Redesigning a three-helix minibinder against a TetR-family regulator

Today's target is a transcriptional regulator of the TetR family from Streptosporangium, a family best known for DNA-binding repressors. The chain shown may be one domain of it.

Target sequence: MISTSQRAAPLPPDERRAALIASTLSLVLAHGPDVSTRQIAQAAGVAEGTIFRVFATKEELVDAAVASAFDLSPLLRDLAAVDRTAPLRVRLVAAVEILREHTTRIFRLVDALGPPWLAEARRNPRARTDQGNVIRQALADLIEPGPDRLRCEPLEAARRLQLMTTAGSHPRLVEGNPLSSPEIVSMLLDGIRLRPGHDPSPEHGPNPEPDPNPEPDLSPEPTESTCAPNTALPPSPPNPPNTTSP

The binder is a 68-residue minibinder of three helices, and this was the starting template: GLSEEELERERSNFEFAMYQVVDMALPDRDPEEAQDLAEEMVDNYWRYLQNGDEAGLEEFRRLARELQ

Predicted starting complex, target first:
């Protein structure tokens, strides 16, 4: 057995930093943010002192790991890879799957981080809005190319898709019955394309009259956009925990 | 059921999600106002969950309808 260390060569400084961040994020997702430097060193395969050559404190490393999870580059890369020559419905189902995976990962991270993290994050909501806007533009770029006729601007359609996907992915918002990606896309497209047969009117009122929902888990309507009101519904309010609402 | 710690963690997660929903539903609203609305919605819902405050649930539903 080779008794040498398992480090064949030292990692470059930027690769060492990334490896520490990745290992720390995995630990935070599994155990929460109160992880020890010993756990981090073991997961990363480095001596504990190595951590402090890269980060001044454990808290700086944990903060960097959490920040890395909110990096949109992987999400944007996946959205950019969607086949732009596919029909609109196919493009949007792919986009919803990608966005749902991202959104679910973020909800799990927020759960692992717990109330202290949210208390800090609540002090700067603009950063979260800015990230949402970046995602919205990427979705709009997927909608914009193509021959399909839509009742609303691509950016407005993207906002609705983003809203429905986010609300449709959170257990409390969907009463434990998450919407599938094709369902989300069908709700959107029914609302922004002309319906054959009934109610083809290009109305501008925000009005959920086409879909009589009881206590809507699929919140109807409608928004202050250039779109006519449509059957694409905003998210439903959450159900009470001891009630079954459709 | 849930311990107080687990319930507080769940509330925290729900508030995060509610901000995302409010921000997307009302894109012209200042982010700080959207955060305030999200907190108000969650506070009303949690009063119902914890204490059976039916007025809290009704207020939550009223606010949610305005997002439509």
């Amino acid at each position: 057995m080779i008794s040498t260390s398992q480090r064949a060569a030292p990692l470059p400084p930027d690769e060492r930093r990334a490896a520490l961040i990745a290992s720390t994020l995995s630990l935070v997702l599994a155990h929460g943010p109160d992880v020890s430097t010993r756990q981090i060193a073991q997961a990363a395969g480095v001596a504990e002192g190595t951590i402090f050559r890269v980060f001044a404190t454990k808290e700086e490393l944990v903060d960097a790991a959490v920040a890395s999870a909110f990096d949109l580059s992987p999400l944007l890369r996946d959205l950019a890879a969607v086949d732009r020559t596919a029909p609109l419905r196919v493009r949007l189902v792919a986009a919803v799957e990608i966005l749902r995976e991202h959104t679910t990962r973020i909800f799990r991270l927020v759960d692992a981080l717990g109330p202290p993290w949210l208390a800090e994050a609540r002090r700067n909501p603009r950063a979260r809005t800015d990230q949402g806007n970046v995602i919205r533009q990427a979705l709009a770029d997927l909608i914009e190319p193509g021959p399909d006729r839509l009742r609303c601007e691509p950016l407005e359609a993207a906002r609705r898709l983003q809203l429905m996907t986010t609300a449709g992915s959170h257990p409390r918002l969907v009463e434990g019955n998450p919407l599938s990606s094709p369902e989300i896309v069908s709700m959107l497209l029914d609302g922004i394309r002309l319906r054959p047969g009934h109610d083809p009117s290009p109305e501008h009122g925000p009005n959920p009259e086409p879909d009589p929902n009881p206590e809507p888990d699929l919140s109807p309507e409608p928004t202050e956009s250039t779109c006519a009101p449509n059957t694409a519904l905003p998210p439903s309010p959450p159900n009470p925990p001891n009630t079954t609402s459709p | 059921g849930l311990s107080e710690e687990e319930l507080e963690r769940e509330r925290s997660n729900f508030e995060f999600a509610m901000y995302q929903v409010v921000d997307m539903a009302l894109p012209d609203r200042d982010p700080e106002e959207a955060q305030d609305l999200a907190e108000e919605m969650v506070d009303n819902y949690w009063r119902y969950l914890q204490n059976g405050d039916e007025a809290g649930l009704e207020e939550f539903r009223r606010l949610a309808r305005e997002l439509q």

Better and worse in this talk come from computed interface scores, not from affinities measured at the bench, and the structures are computed too.

In the starting model, helix 1 of the binder did most of the work. It lay over a greasy patch of the target formed by Ile106, Phe107, Val110, Trp117 and Leu118, and ran on toward Leu163 and Ala167. Around that patch the target is rich in positive charge, with Arg122, Arg126, Arg128 and Arg172. Helix 2 of the binder covered Pro125 and Arg122, while helix 3 made no steady contact. Each trial changed four residues of the current template. As each set is read out, try guessing its result.

Trial 1 began with Phe16Leu in helix 1, where the phenylalanine filled the target's greasy patch and also touched Arg128. Beside it came Ala17Arg, at a small residue resting on the target's Phe107 and His170. Leu26Tyr sat in the loop after helix 1, without steady contact, and Glu39Thr in helix 2 changed a salt-bridge partner of Arg122. With these tried, binding to the target dropped sharply, per the model, and the template stayed. No reliable placement emerged, so new contacts can't be read. Leucine is smaller and has no ring, which may have left the patch poorly filled.

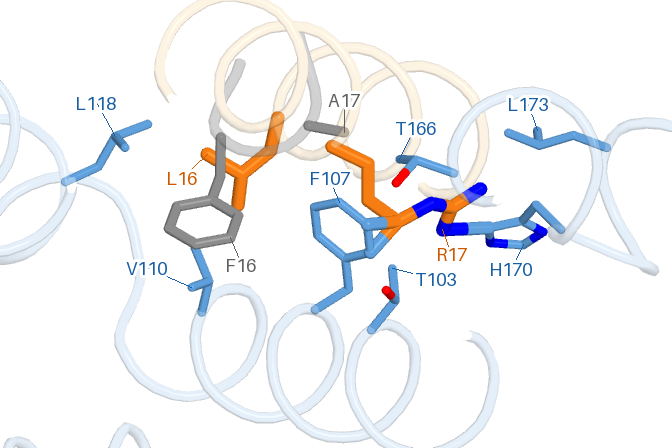
Close-up of Phe16Leu and Ala17Arg, with the old side chains gray, the new ones orange and the target's Thr103, Phe107, Val110, Leu118, Thr166, His170 and Leu173 blue. In every panel, a dashed line is a polar contact in that particular model; a bond that most other predictions lack is treated as absent in the text.

Trial 2 returned to position 16 with Phe16Gln. It added Ala25Trp, late in helix 1, where alanine grazed the target's Arg159 and Leu163; Leu49Phe in helix 2, where leucine brushed Arg172; and Arg61Met in helix 3, away from the target. This variant was predicted to show far weaker binding than the template, which was kept. Again the model found no dependable pose. Glutamine is polar, a likely mismatch for a greasy patch.

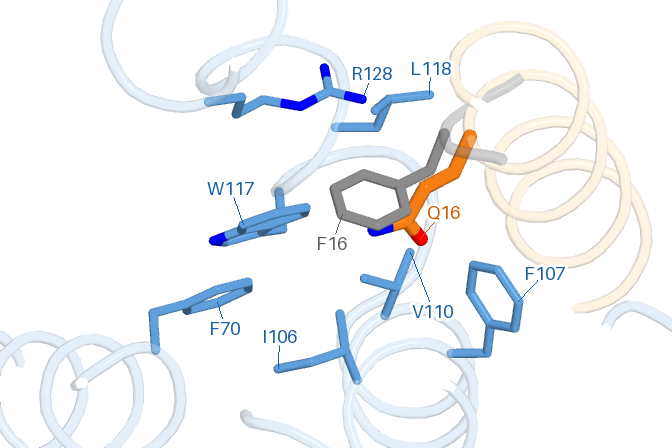
Close-up of Phe16Gln, laid onto the earlier design's pose, with the target's Phe70, Ile106, Phe107, Val110, Trp117, Leu118 and Arg128.

Trial 3 combined Glu8Thr, at the start of helix 1 against the target's Pro115, with two loop replacements: Pro27Ala, where proline lay on Arg159, and Asp30Tyr, where aspartate formed a salt bridge with Arg126. Phe60Asn in helix 3 touched nothing steadily. The variant's predicted grip on the target loosened greatly, and the template stood. No trustworthy arrangement was produced. Tyrosine carries no negative charge to offer Arg126, which may have contributed.

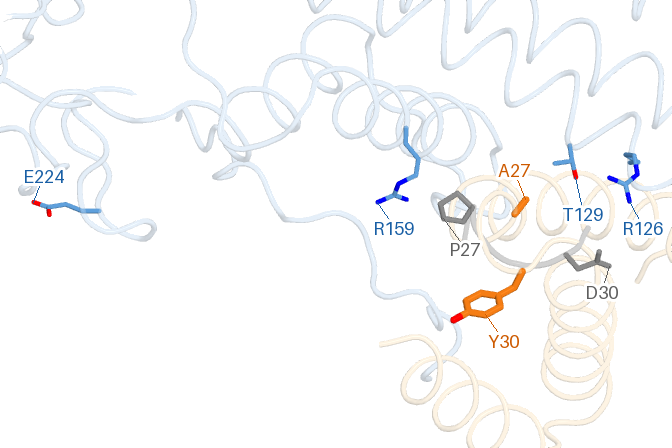
Close-up of Pro27Ala and Asp30Tyr, with the target's Arg126, Thr129, Arg159 and Glu224.

Trial 4 stayed in helix 1. Glu8Lys faced the target's Pro115, Ala17Ser faced Phe107 and His170, and Met18Ser replaced a side chain grazing Leu173. Met24Gln replaced one lying on Gln162, Leu163 and Thr166. The way I see it, this set was a predicted loss for binding, and it was not carried forward. Lys8 only skimmed Pro115, and Ser18 had no steady contact. Ser17 and Gln24 kept their neighbors and added hydrogen bonds, to His170 and Thr166. Nearby, Asn13 gave up its bonds to His170 and the backbone of Phe107 for one to Asp111. These mixed changes don't clearly explain the result.

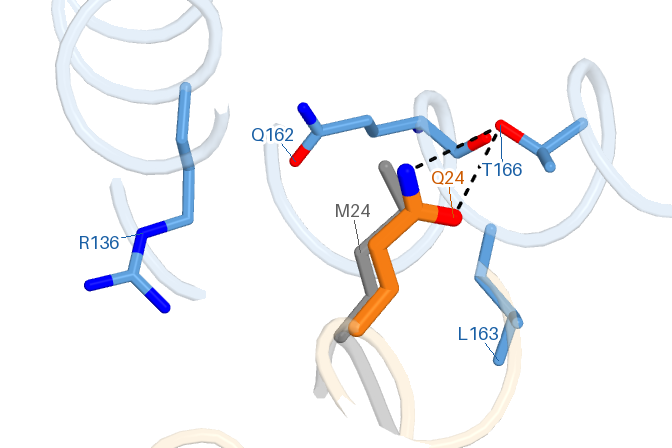
Close-up of Met24Gln, with the target's Arg136, Gln162, Leu163 and Thr166.

Trial 5 opened with Asn13Arg in helix 1. That asparagine lay on the target's Asp111 and hydrogen-bonded to His170 and the backbone of Phe107. Glu32Gln and Tyr45Phe were in helix 2, the first against Pro125, the second just touching Arg172. Phe60Trp was in helix 3, free of steady contact. For this variant, the interface was predicted to bind far worse, so the template remained. The model could not settle the pose. Arginine is much bulkier than asparagine, perhaps too large for that spot.

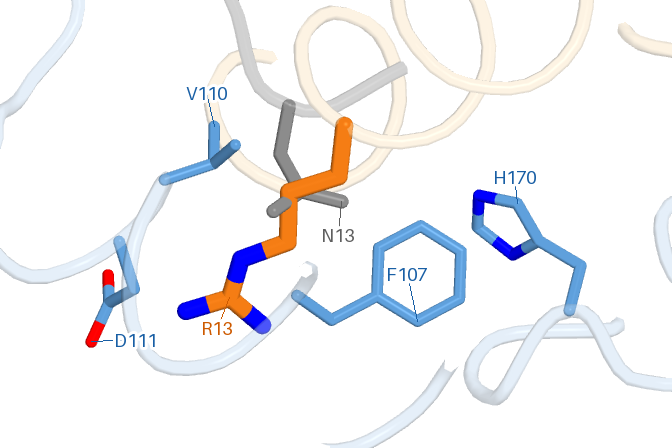
Close-up of Asn13Arg, with the target's Phe107, Val110, Asp111 and His170.

Trial 6 held Glu10Asp in helix 1, at a salt bridge with the target's Arg172, and Val21Phe, further along the helix on Leu163 and Ala167. Gln35Asn in helix 2 sat against Arg122 and Pro125, and Gln68Asp at the chain's end lay on Ser219. Predicted affinity decreased relative to the template, which was retained. Asp10 kept its salt bridge and Phe21 its two neighbors. Asn35 gained hydrogen bonds to Arg128 and the backbone of Arg122, and Asp68 moved to Asn230. But the whole pose shifted, and the binder's Glu15 lost its salt bridge with Arg122. Losing that charge pair may be part of the cost.

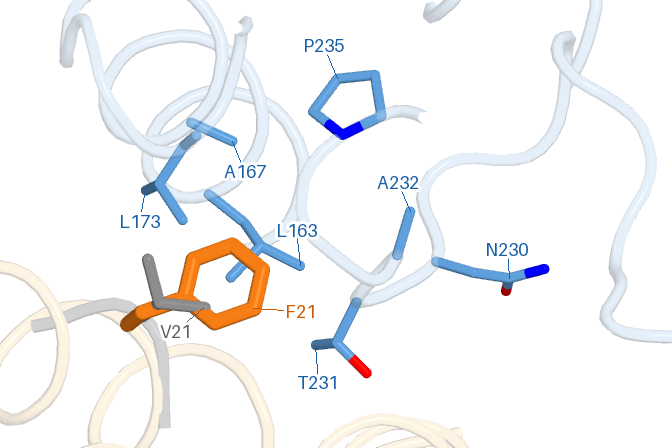
Close-up of Val21Phe, with the target's Leu163, Ala167, Leu173, Asn230, Thr231, Ala232 and Pro235.

Trial 7 altered charge in several places. Glu8Gln sat at the target's Pro115. Glu15Arg in helix 1 and Glu39Lys in helix 2 both changed salt-bridge partners of Arg122, and Arg61Met in helix 3 lay clear of the surface. With the set tried, binding dropped sharply, per the model, and the template held. No firm pose came out. Two positive side chains facing a positive arginine would be expected to repel it.

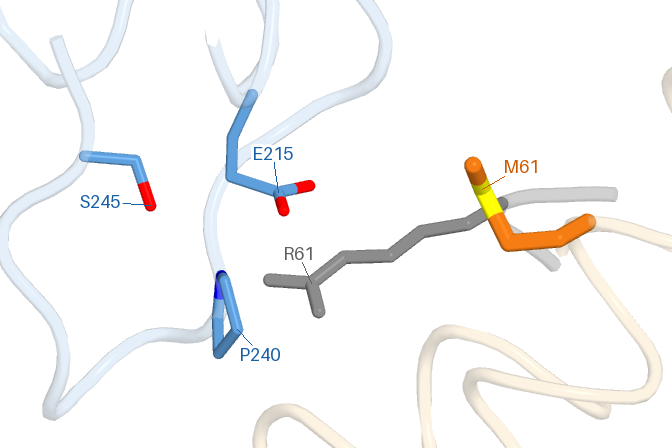
Close-up of Arg61Met, laid onto the earlier design's pose, with the target's Glu215, Pro240 and Ser245.

Trial 8 tried Phe16Gln again, in new company. Asp23Ser in helix 1 replaced an aspartate that packed on the target's Thr129 and hydrogen-bonded to it. Leu57Ser and Ala64Ile, both in helix 3, had no steady partners. The variant was predicted to show far weaker binding than the template, which went on unchanged. The pose was unresolved. A polar group in the greasy patch is again a plausible cause, though the other replacements can't be excluded.

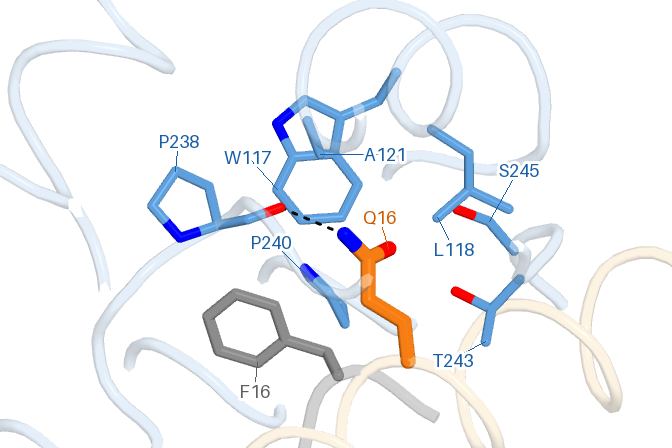
Close-up of Phe16Gln, with the target's Trp117, Leu118, Ala121, Pro238, Pro240, Thr243 and Ser245.

Trial 9 included Pro27Asn in the loop, against the target's Arg159, and Tyr45Trp in helix 2, where tyrosine skimmed Arg172. Tyr48Thr in helix 2 and Ala64Asn in helix 3 were out of steady contact. The predicted grip on the target loosened greatly, and nothing was carried forward. Yet Asn27 still lay on Arg159, and Trp45 now packed against Arg172. The binder's Asp30 lost its salt bridge with Arg126, while Asp28 formed one with Arg136. Those contacts alone do not account for so large a fall.

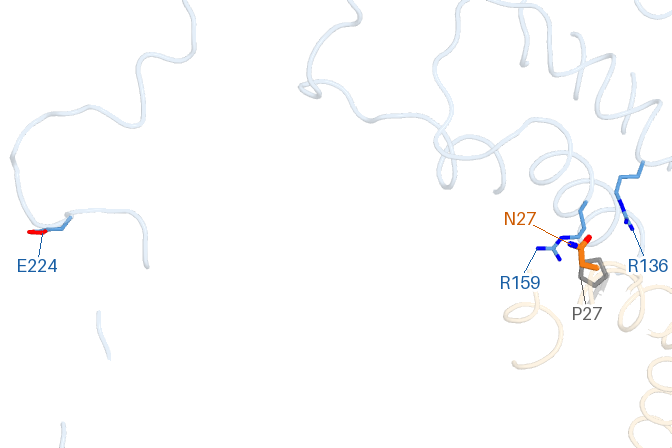
Close-up of Pro27Asn, with the target's Arg136, Arg159 and Glu224.

Trial 10 changed helix 1 with Arg9Tyr, at an arginine that packed on the target's Asp111 and hydrogen-bonded to the backbone of Asp111 and Ala112. Pro31Ser, at the start of helix 2, replaced a proline on Pro125, Arg126 and Thr129. Glu39Gln altered the salt bridge to Arg122, and Arg61His sat in helix 3, off the surface. The way I see it, this was a predicted loss for binding, and the template stayed. Tyr9 moved onto Gly114 and Pro115, Ser31 kept only Pro125, and Gln39 scarcely reached Arg122. Asp30 also lost its salt bridge with Arg126. Glutamine has no charge to pair with arginine, a likely part of the loss.

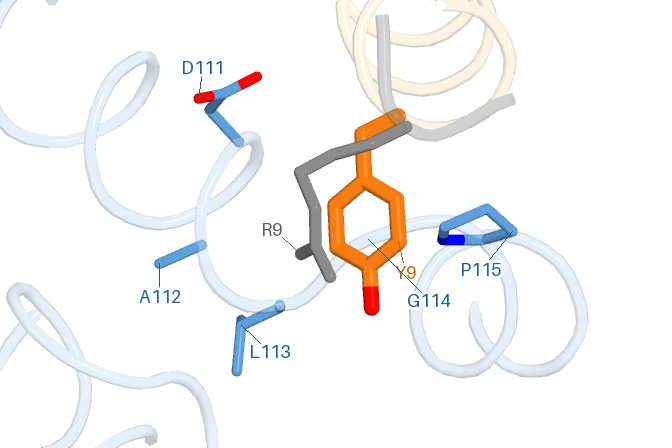
Close-up of Arg9Tyr, with the target's Asp111, Ala112, Leu113, Gly114 and Pro115.

Trial 11 brought Phe14Thr in helix 1, where the ring lay on the target's Arg172 and Leu173, and Met18Arg, one turn on, grazing Leu173. Leu49Phe in helix 2 was lightly in touch with Arg172, and Gln68His at the chain's end rested on Ser219. For this variant, the interface was predicted to bind far worse, and the template was kept. No credible pose followed. Threonine is far smaller than phenylalanine and probably covers less of Leu173.

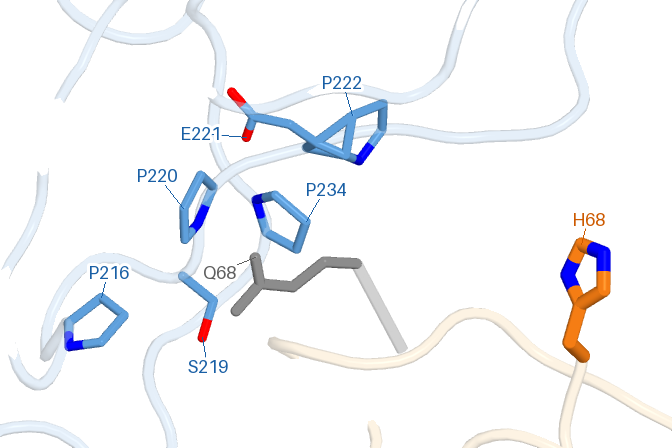
Close-up of Gln68His, laid onto the earlier design's pose, with the target's Pro216, Ser219, Pro220, Glu221, Pro222 and Pro234.

Trial 12 put Phe16Tyr into the greasy patch and repeated Met24Gln, over the target's Gln162, Leu163 and Thr166. Tyr48Lys in helix 2 and Phe60Tyr in helix 3 started without steady contact. Predicted affinity was greatly decreased relative to the template, which remained in place. The model offered no confident placement. Tyrosine keeps the ring but adds a polar hydroxyl, which may suit this patch poorly.

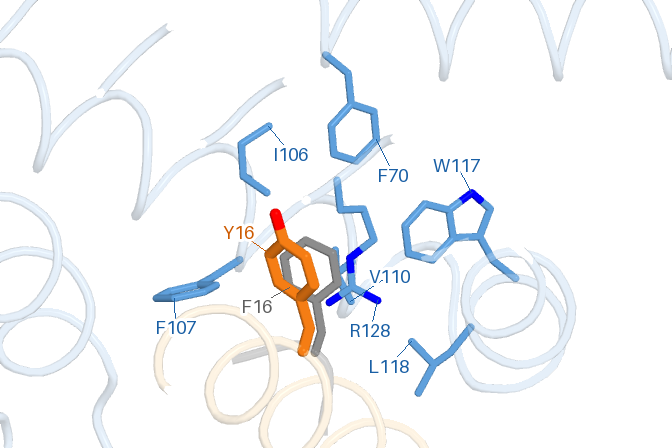
Close-up of Phe16Tyr, laid onto the earlier design's pose, with the target's Phe70, Ile106, Phe107, Val110, Trp117, Leu118 and Arg128.

Trial 13 had three replacements in helix 1. Asn13Ser sat by the target's Phe107, Asp111 and His170; Gln20Leu changed a residue skimming Arg128 and Thr166; and Asp23Thr changed the partner of Thr129. Phe60Tyr in helix 3 began without steady contact. With these tried, binding to the target rose, per the model, and all four went into the new template. Ser13 packed on Phe107 and Val110 and hydrogen-bonded to Asp111 and His170. Leu20 settled on Thr166, Tyr60 reached Pro237, and Thr23 merely grazed Thr129. The binder's Arg9 lost its hold on Asp111. Serine's small size may have helped it fit closely, but the effects of the four replacements can't be separated.

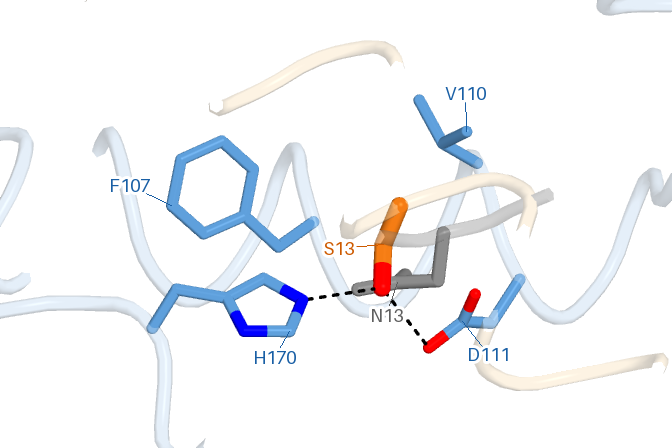
Close-up of Asn13Ser, with the target's Phe107, Val110, Asp111 and His170.

Trial 14, built on that new template, repeated Ala17Arg against the target's Phe107 and His170. Tyr19Lys, also in helix 1, replaced a tyrosine packed on Pro125 and Arg128, with hydrogen bonds to Thr129 and the backbone of Pro125. Tyr45His in helix 2 lay lightly near Pro238 and Pro241, and Arg61Met in helix 3 changed a hydrogen-bond partner of Asn239. The variant was predicted to show far weaker binding than the template, so trial 13's design stayed. No stable pose appeared. Lysine's positive charge beside Arg128 would be expected to be unwelcome.

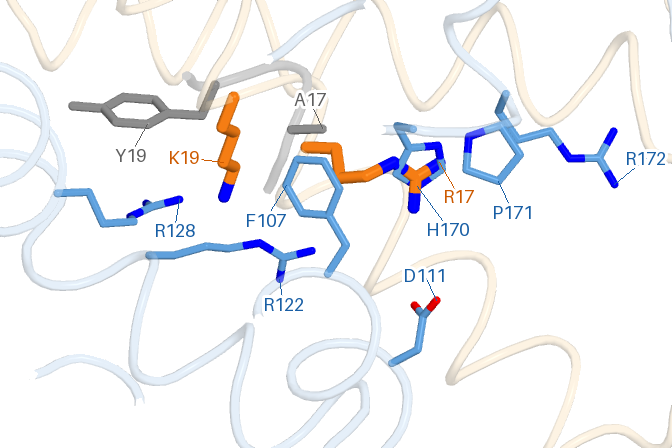
Close-up of Ala17Arg and Tyr19Lys, laid onto the earlier design's pose, with the target's Phe107, Asp111, Arg122, Arg128, His170, Pro171 and Arg172.

Trial 15 revisited Glu10Asp, at the salt bridge with the target's Arg172. Also in helix 1 were Ser12Ala, on Val110 and Gly114, and Tyr19Phe, at Pro125, Arg128 and Thr129. Trp46Phe in helix 2 had no steady contact. The variant's predicted grip on the target tightened, and all four replacements were carried forward. Asp10 kept its salt bridge and also packed on His170. Ala12 kept Gly114, and Phe19 kept Pro125 but lost its hydrogen bonds. Phe46 now lay on Arg172, and the binder's Tyr45 hydrogen-bonded to it. Gathering an acid and aromatic rings around one arginine is a plausible source of the gain, though the set was never split.

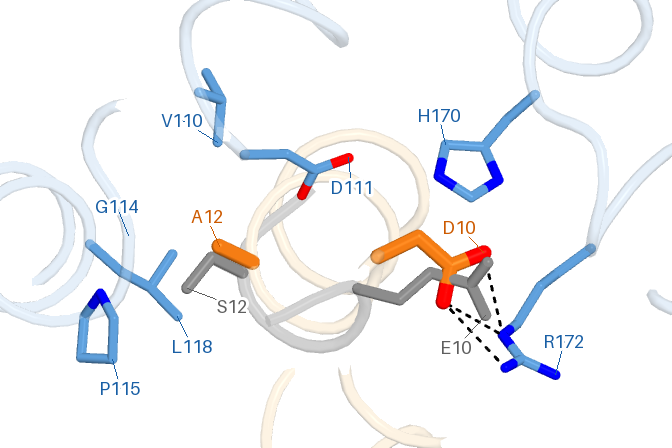
Close-up of Ser12Ala and Glu10Asp, with the target's Val110, Asp111, Gly114, Pro115, Leu118, His170 and Arg172.

That was the end of the series, and trial 15's design was the overall best, predicted to bind better than the start. It carries Asp10, Ala12, Ser13, Phe19, Leu20, Thr23, Phe46 and Tyr60.

Final design: GLSEEELERDRASFEFAMFLVVTMALPDRDPEEAQDLAEEMVDNYFRYLQNGDEAGLEEYRRLARELQ

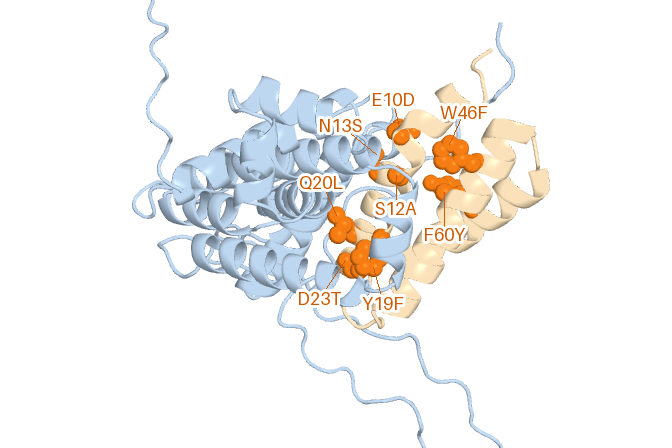
The whole final complex, with the target pale blue, the binder pale orange and the side chains that differ from the start shown as orange spheres.

So what does this target want from a binder? The predictions favor phenylalanine at position 16, over the target's Ile106, Phe107, Val110 and Trp117. Every set that replaced it, with leucine, glutamine or tyrosine, fell far behind, though never as a lone change. Position 17 is best kept small: arginine there appeared only in sets that fell sharply, and serine in one that fell less. At position 13, serine came with a gain and arginine with a large loss, which fits a need for something small and polar near Asp111 and His170.

Around the arginines, the predictions favor acids. Glu15 and Glu39 pair with Arg122, and every set that changed either one lost ground. Asp10 pairs with Arg172, but that replacement sat in one losing set and one winning set, so its value seems to depend on its companions. Aromatic residues at 45 and 46 can add to the hold on Arg172, yet tryptophan at 45 made that contact in a losing set. At position 19, phenylalanine on Pro125 was tolerated in a winning set, while lysine was in a failing one.

Helix 3 can reach the target's proline-rich loop through Tyr60 and Arg61. Tyr60, too, had mixed company, and methionine at 61 appeared only in losing sets. What to avoid, then, is polar groups in the greasy patch, bulk at 13 and 17, and added positive charge facing the arginines. Since the replacements always came in fours, testing them singly would be the natural next step.